Reading a nanobody interface with a MerR family protein

The target, a MerR HTH family regulatory protein from Actinomycetes, or possibly one domain of it: MIRIAGHQYGTAAQIADRLGDDVTPTMVRNWARRSGLARHRTTDNNGRPCVLYPLDQAARIEATTRQATRGRRRRVDVEAVAAA

The starting binder, a 125-residue nanobody: EVQLVESGGGLVQPGGSLRLSCAASGFTLSSFYMSWVRQAPGKGLEWVATIIPDDGTTYYVDSVKGRFTISRDNAKKSLYLQMNSLRAEDTAVYYCARNGYVDSDTSEIEAIDHRGQGTLVTVSS

Predicted complex (target, then binder):
Amino acid sequence: MIRIAGHQYGTAAQIADRLGDDVTPTMVRNWARRSGLARHRTTDNNGRPCVLYPLDQAARIEATTRQATRGRRRRVDVEAVAAA
Amino acid sequence: EVQLVESGGGLVQPGGSLRLSCAASGFTLSSFYMSWVRQAPGKGLEWVATIIPDDGTTYYVDSVKGRFTISRDNAKKSLYLQMNSLRAEDTAVYYCARNGYVDSDTSEIEAIDHRGQGTLVTVSS
Repeated sequence: MIRIAGHQYGTAAQIADRLGDDVTPTMVRNWARRSGLARHRTTDNNGRPCVLYPLDQAARIEATTRQATRGRRRRVDVEAVAAA
Repeated sequence: EVQLVESGGGLVQPGGSLRLSCAASGFTLSSFYMSWVRQAPGKGLEWVATIIPDDGTTYYVDSVKGRFTISRDNAKKSLYLQMNSLRAEDTAVYYCARNGYVDSDTSEIEAIDHRGQGTLVTVSS
């Protein structure tokens, strides 16, 4: 993940891993399609295309989704976004 | 090959303005997190501002918010830093930097994979 001014960005896999065991990369990508999660198309250090997502926004969307499905309690600390 | 060339530094009075430019080549500018970082005399690198890929959202270190504006012109392959209300504490060598991404957590400074040689900004008291 990359941290910019206390905001963290990661791949769908990195975001899912931070949010909980029941969060999948597919769920994160669907949040971009259906729930307004921002996508940042970029290139990794090997020159390959990749997409990064903001952790703080994803955490807020996940919290809404978890309330609807009664999943695990969120593991992610989002205070870094609020403190920025 | 990736190249970043900064220009526009110089001597300014406190309260003055300066616009830094960075000519980028060898990569698609809009596909990378692009940053300005600075190094004051006797200090390490300090992150100043970042513009992110795609939508161009911008972030700033608290000490420059409201005074500095990062921007990008993808057609001209150029990154800019508009610096207003300059203070003596802004005296530094300013570097244009490309932020790479890896599978591990990285900070703004640790994520730099290329930077230019820098341009000196001196704010005289």

The modelled site takes in the target's N-terminal strands and loops, from Met1 to Thr11, the helical residues Gln14 and Arg18, the stretch from Arg39 to Asn45, and the strand residues Cys50 and Leu52. Numbering runs sequentially along each chain and follows no antibody scheme. All structures and outcomes here come from computation, and none has been measured. Each mutant is built on, and compared with, the best design so far, which we call the template.

1. The starting nanobody has no reliable placement on the target, so we cannot say what its CDR2 Tyr59 or CDR3 Asp103 touches. Before Y59E with D103G goes on an order sheet, does the pair hurt binding? No, it is predicted to be essentially neutral, and the template stays. The mutant cannot be placed either, so we learn little about these positions.

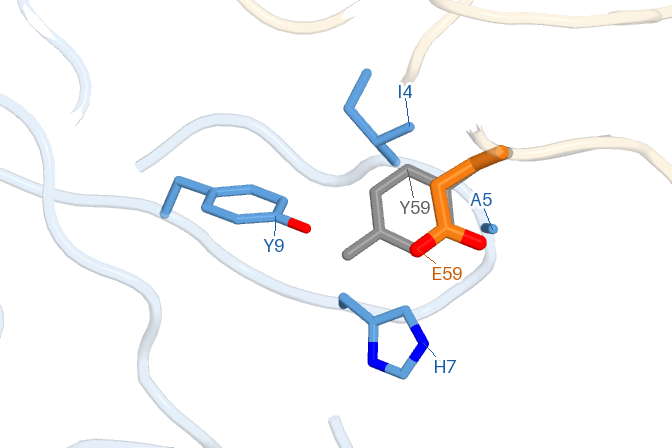
Y59E beside target Ile4, Ala5, His7 and Tyr9, with the old side chain gray, the new one orange and target residues blue. Only one of the repeated predictions is pictured each time, with dashes for its possible hydrogen bonds; the description keeps to bonds found in a majority of the models.

2. S107W puts a large ring in place of a CDR3 serine whose partners are unknown. Does the binder become less sticky? Yes, less sticky by prediction. With neither design settling into a trustworthy pose, no contacts explain why.

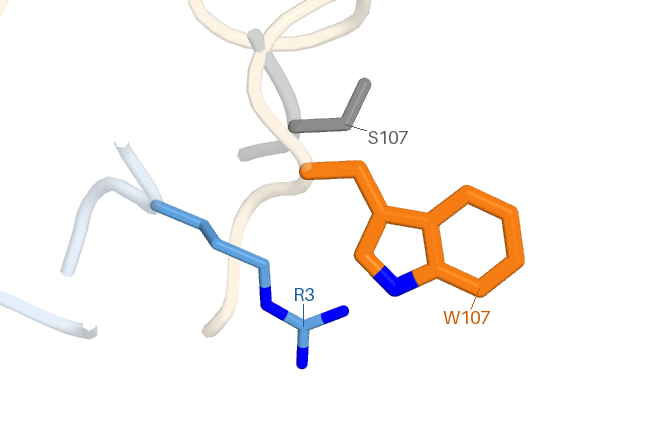
S107W with target Arg3.

3. G100E and Y101W change adjacent CDR3 residues, again with no known contacts. Where does this mutant land relative to the template? Below it in the computed ranking. Lost glycine flexibility, added charge or added bulk could each matter, but the pose remains uncertain.

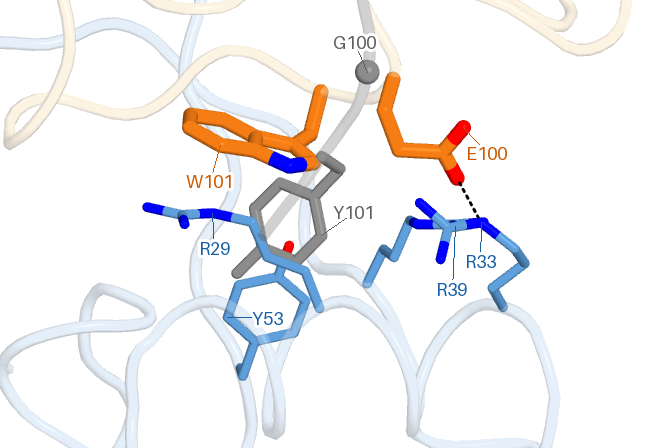
G100E and Y101W, with the old binder laid onto the new pose, near target Arg29, Arg33, Arg39 and Tyr53.

4. N99L trades a polar CDR3 residue, its partners also unknown, for a hydrophobic one of similar size. Gain, loss, or wash? A predicted gain, and this mutant becomes the template. The complex now has a credible pose, in which Leu99 just grazes target Ile2 and Ile4. Leucine probably suits those greasy neighbors better, though with so light a contact it may also act by shaping the loop.

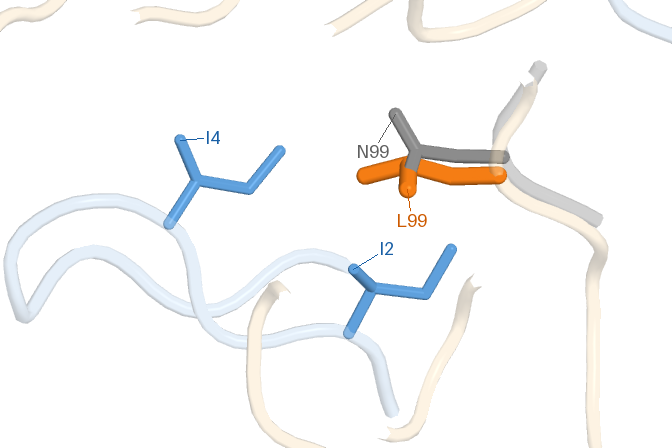
N99L with target Ile2 and Ile4.

5. Binder Asp105, in CDR3, forms a salt bridge with target Arg18. Should we expect D105Y to leave binding intact, or change it? Change it for the worse, the prediction says. Tyr105 lies against target Arg3 and hydrogen-bonds to it, which apparently does not repay the lost charge pair.

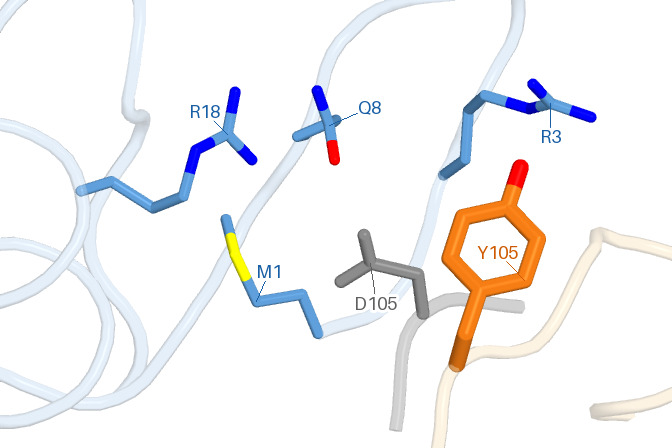
D105Y among target Met1, Arg3, Gln8 and Arg18.

6. Binder Tyr59 rests against target Ile4, Ala5 and His7 and hydrogen-bonds to Tyr9, while binder Thr106 pairs backbone to backbone with target Met1 and Arg3. Is the Y59T, T106F mutant a poorer binder than the template? Yes, it is predicted to be poorer, and its pose is no longer dependable. Removing the broad ring or crowding the backbone pairing could each be responsible.

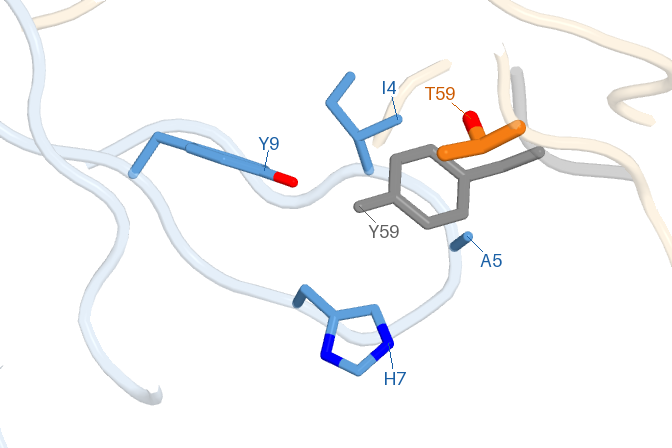
Y59T with target Ile4, Ala5, His7 and Tyr9.

7. In CDR1, Phe32 leans on target Thr43. In CDR3, Glu108 packs against target Arg3 and Ile4 and hydrogen-bonds to the backbones of Arg3 and Ala5. Before ordering F32L with E108D, should we expect binding to suffer? Yes, predicted binding suffers badly, and the binder cannot be placed with confidence. Aspartate may be too short to reach target Ala5, but the missing ring at binder position 32 could share the blame.

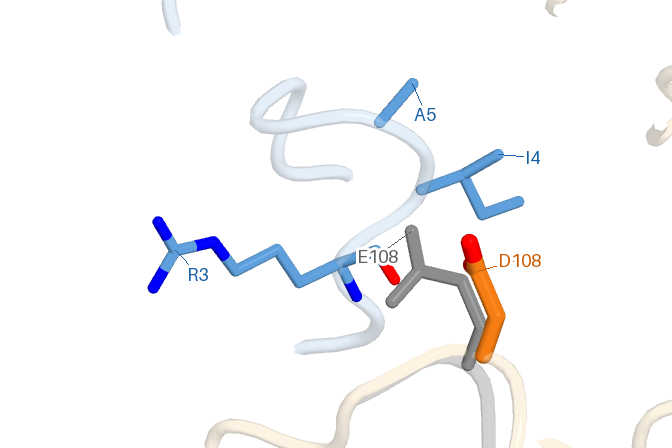
E108D with target Arg3, Ile4 and Ala5.

8. Tyr33 of CDR1 sits on target Ile2, Ile4, Tyr9 and Leu52 and hydrogen-bonds to His40, while binder Ser107 brushes target Arg3. With Y33F and S107N, does the binder become less sticky? No, it is predicted to become far stickier, and both swaps enter the template. Phe33 keeps the hydrophobic packing, and Asn107 still only brushes Arg3. Target His40 now bonds to the backbone of binder Pro53 and contacts binder Asp54. Pro53 also meets target Thr42, while binder Glu108 stops packing against Arg3. Removing the hydroxyl plausibly lets CDR2 settle against His40, although neither swap is tested alone.

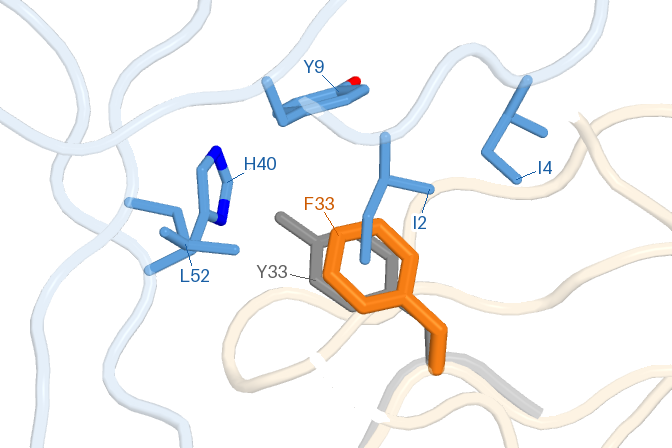
Y33F among target Ile2, Ile4, Tyr9, His40 and Leu52.

9. Ser31 of CDR1 hydrogen-bonds through its backbone to target Thr42. Where does S31N land relative to the template? On par in the prediction, so it is not kept. Asn31 makes the same bond, as one might expect of a backbone contact. Binder Tyr101 and Val102 pick up target Asn45, while binder Asp54 leaves target His40, with no evident net benefit.

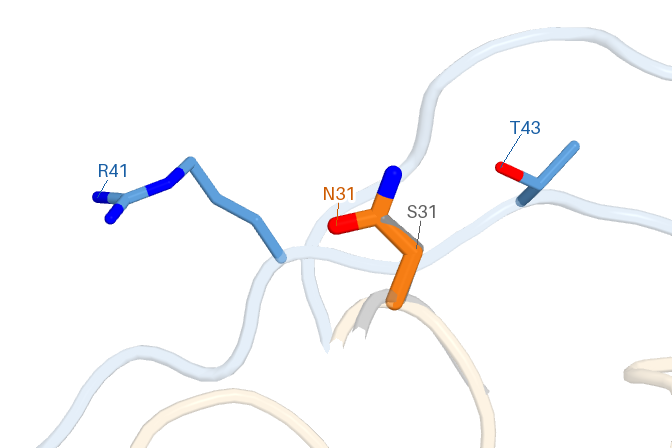
S31N with target Arg41 and Thr43.

10. Binder Pro53 holds target His40 and Thr42, and binder Glu108 engages target Arg3, Ile4 and Ala5. A quick check on P53Q with E108Y: gain, loss, or wash? A large computed loss. Gln53 lies against His40 without the backbone bond, and Tyr108 scarcely reaches Arg3. Binder Phe33 trades target Ile2 for His40, and binder Asp54 loses packing and a hydrogen bond at target Arg41, though binder Tyr101 gains target Cys50. Both loops seem to be unseated, and we cannot divide the cost between the swaps.

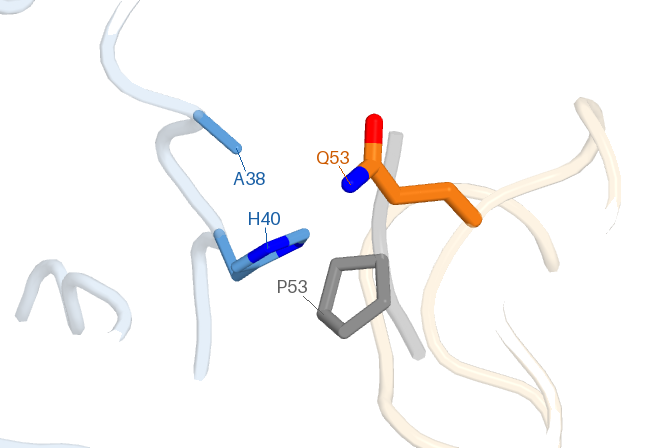
P53Q, with the old binder laid onto the new pose, near target Ala38 and His40.

11. Asp55 of CDR2 makes only glancing contact with target His40. Should D55T leave binding intact, or change it? Predicted binding stays intact, and the template is unchanged. Thr55 both packs against His40 and hydrogen-bonds to it, so an added contact need not bring an advantage.

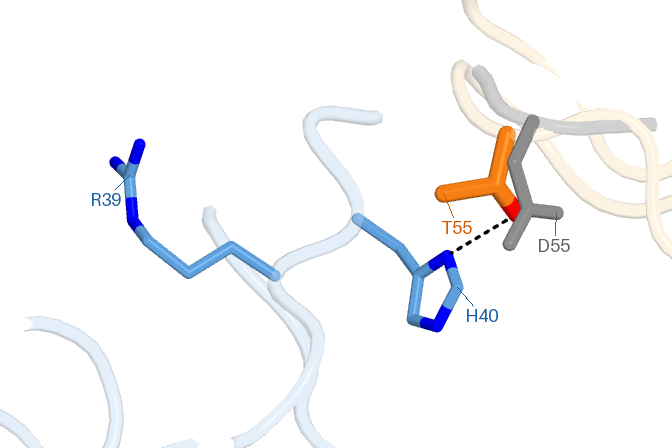
D55T with target Arg39 and His40.

12. Binder Asp54 rests on target His40 and Arg41, salt-bridging the arginine and bonding to its backbone. Binder Tyr101 covers target Ile2, Thr11, Gln14 and Leu52 and hydrogen-bonds to Gln14. Is the D54S, Y101G mutant a poorer binder? No, it is modelled as equivalent, and the template stays. Ser54 keeps the bond to the Arg41 backbone, Gly101 bonds through its backbone to target Asn45, and binder Val102 moves onto Ile2 and Leu52. That repacking may compensate, even though binder Asp105 loses its salt bridge and binder Asp103 nears the like charge of target Asp44.

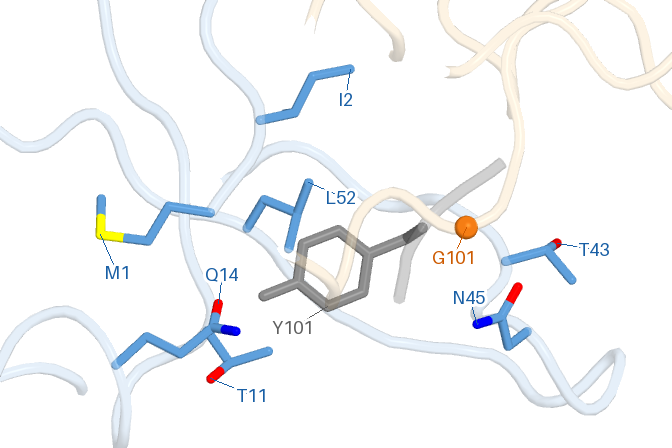
Y101G among target Met1, Ile2, Thr11, Gln14, Thr43, Asn45 and Leu52.

13. Binder Asn107 only skims target Arg3. Before N107Q goes on an order sheet, does it hurt? No, it is computed to be essentially neutral, and Asn107 stays. The longer glutamine rests on Arg3, and binder Leu99 closes on target Ile2, but neither contact appears to add much.

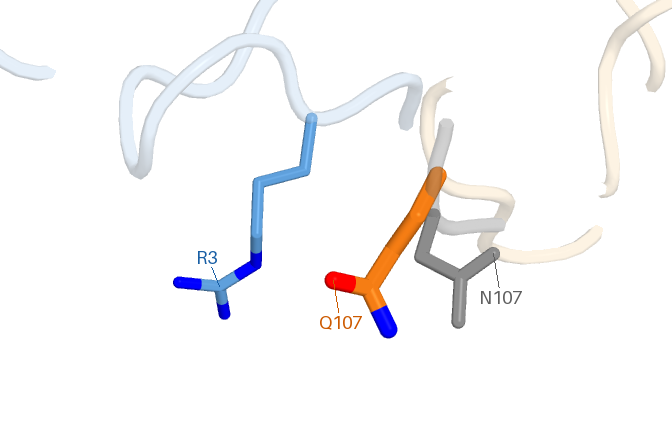
N107Q with target Arg3.

14. Ala111 of CDR3 has just a light contact with target Ile2. With A111P, does the binder lose stickiness? Yes, a great deal by prediction. Pro111 makes no lasting target contact, and hydrogen bonds vanish between binder Asp103 and target Gln14, and from binder Asp105 and Thr106 to target Met1. Proline restricts the backbone and lacks an amide hydrogen, so it probably distorts the loop well beyond its own position.

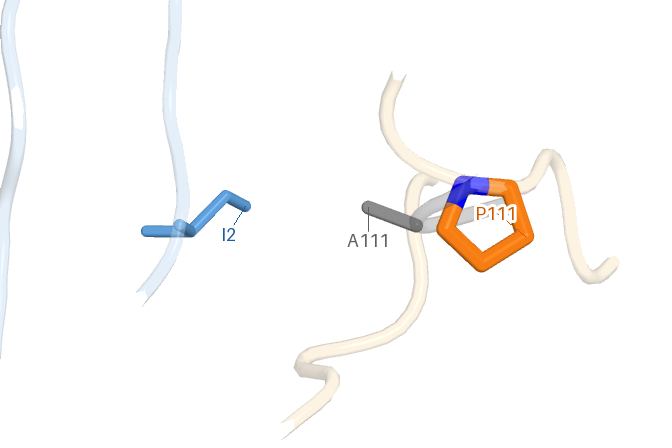
A111P with target Ile2.

15. Now take D54S alone, replacing the binder aspartate that touches target His40 and salt-bridges Arg41. Where does it land relative to the template? Below it in predicted binding. Ser54 hardly reaches target Arg39, His40 and Arg41, and binder Pro53 comes off target Thr42. The aspartate likely anchors CDR2 here, and in mutant 12 the rearrangement accompanying Y101G may offset its loss.

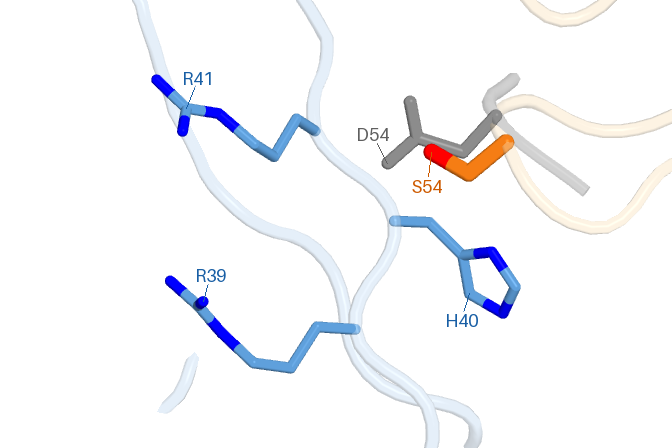
D54S with target Arg39, His40 and Arg41.

16. Binder Thr106 pairs its backbone with those of target Met1 and Arg3. Is T106H a gain, a loss, or a wash? A predicted loss. His106 preserves the pairing, but binder Tyr101 leaves target Ile2, and binder Asp105 loses its bond to Met1. The compact, beta-branched threonine may hold this stretch in shape better than a ring does, which also fits the mutant containing T106F.

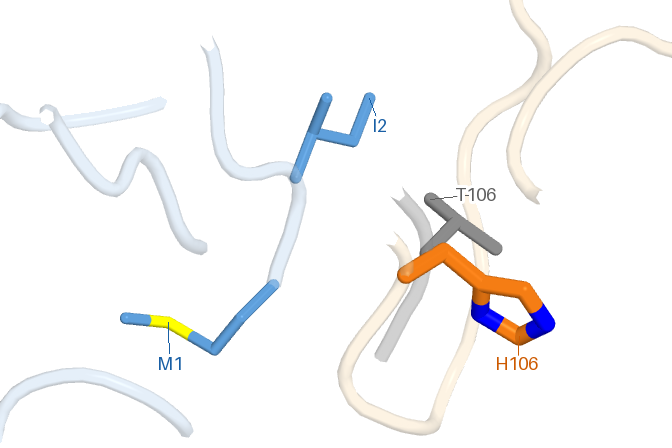
T106H with target Met1 and Ile2.

17. In this template, binder Asp105 bonds to the backbone of target Met1 as well as salt-bridging Arg18. Should we expect D105W to preserve binding, or change it? Change it, for the worse in the model. Trp105 spreads over target Met1, Gln8, Tyr9 and Arg18, while binder Pro53 loses its bond to target His40 and binder Tyr101 leaves target Ile2. As with tyrosine, aromatic surface seems a poor substitute for a well-placed carboxylate.

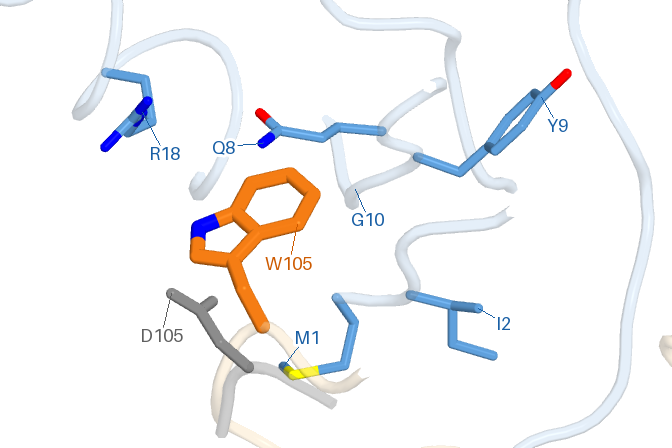
D105W among target Met1, Ile2, Gln8, Tyr9, Gly10 and Arg18.

18. Binder Phe32 lies against target Thr43, and binder Val102 grazes target Met1, Gln14 and Asn45. Is the F32Y, V102S mutant a poorer binder than the template? No, it is predicted to be a better one, and both swaps are kept. The new residues touch what the old ones do. Elsewhere, binder Leu99 and Ala111 settle onto target Ile2, binder Tyr101 pairs backbones with target Asn45 while leaving Thr11, and binder Asp103 loses its bond to target Gln14. A subtle reseating of CDR3 may explain the gain, but neither swap can take sole credit.

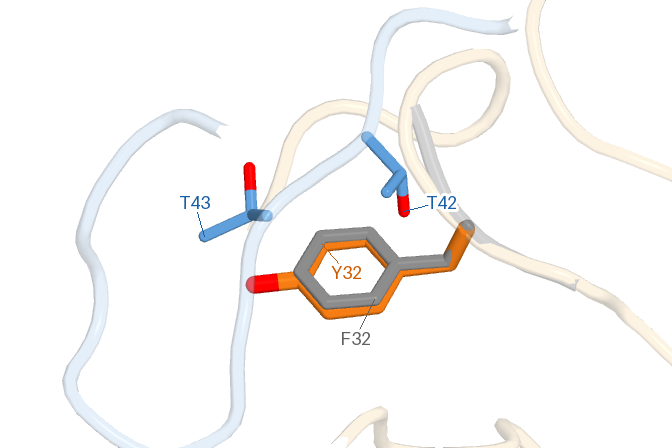
F32Y with target Thr42 and Thr43.

Mutant 18 is the best design overall. It carries F32Y, Y33F, N99L, V102S and S107N, ranks far above the start in predicted binding, and has a confidently modelled interface.

Its sequence: EVQLVESGGGLVQPGGSLRLSCAASGFTLSSYFMSWVRQAPGKGLEWVATIIPDDGTTYYVDSVKGRFTISRDNAKKSLYLQMNSLRAEDTAVYYCARLGYSDSDTNEIEAIDHRGQGTLVTVSS

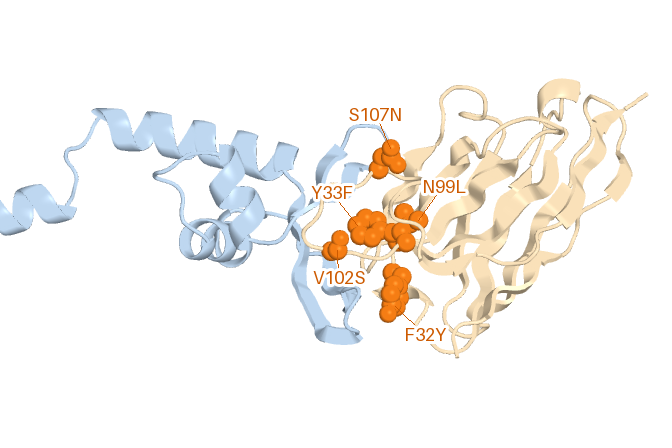
The whole final complex, with the target pale blue, the binder pale orange and side chains that differ from the start as orange spheres.

So what does this target want from a binder? The predictions favor hydrophobic cover for target Ile2, Ile4, Tyr9 and Leu52. In the best design, the binder supplies it with Phe33, Tyr59, Leu99 and Tyr101, supported by Thr50, Ile52 and Ala111. Tyr101 can give way in one double mutant, where its neighbor takes over part of the packing.

Around that patch, the predictions favor aspartates at binder positions 54 and 105, facing target Arg41 and Arg18. They also favor keeping the binder residues involved in backbone hydrogen bonds: Pro53 with target His40, Thr106 with target Met1 and Arg3, and Glu108 with target Ala5. An aromatic ring at binder position 32 accompanies target Thr43, though the evidence for binder positions 32, 33, 53, 59 and 108 comes only from paired swaps.

Binder positions 31, 55 and 107 tolerate the modest polar swaps tried. What the predictions discourage is proline at 111, bulky rings from 105 through 108, and giving up a salt bridge merely to cover more surface.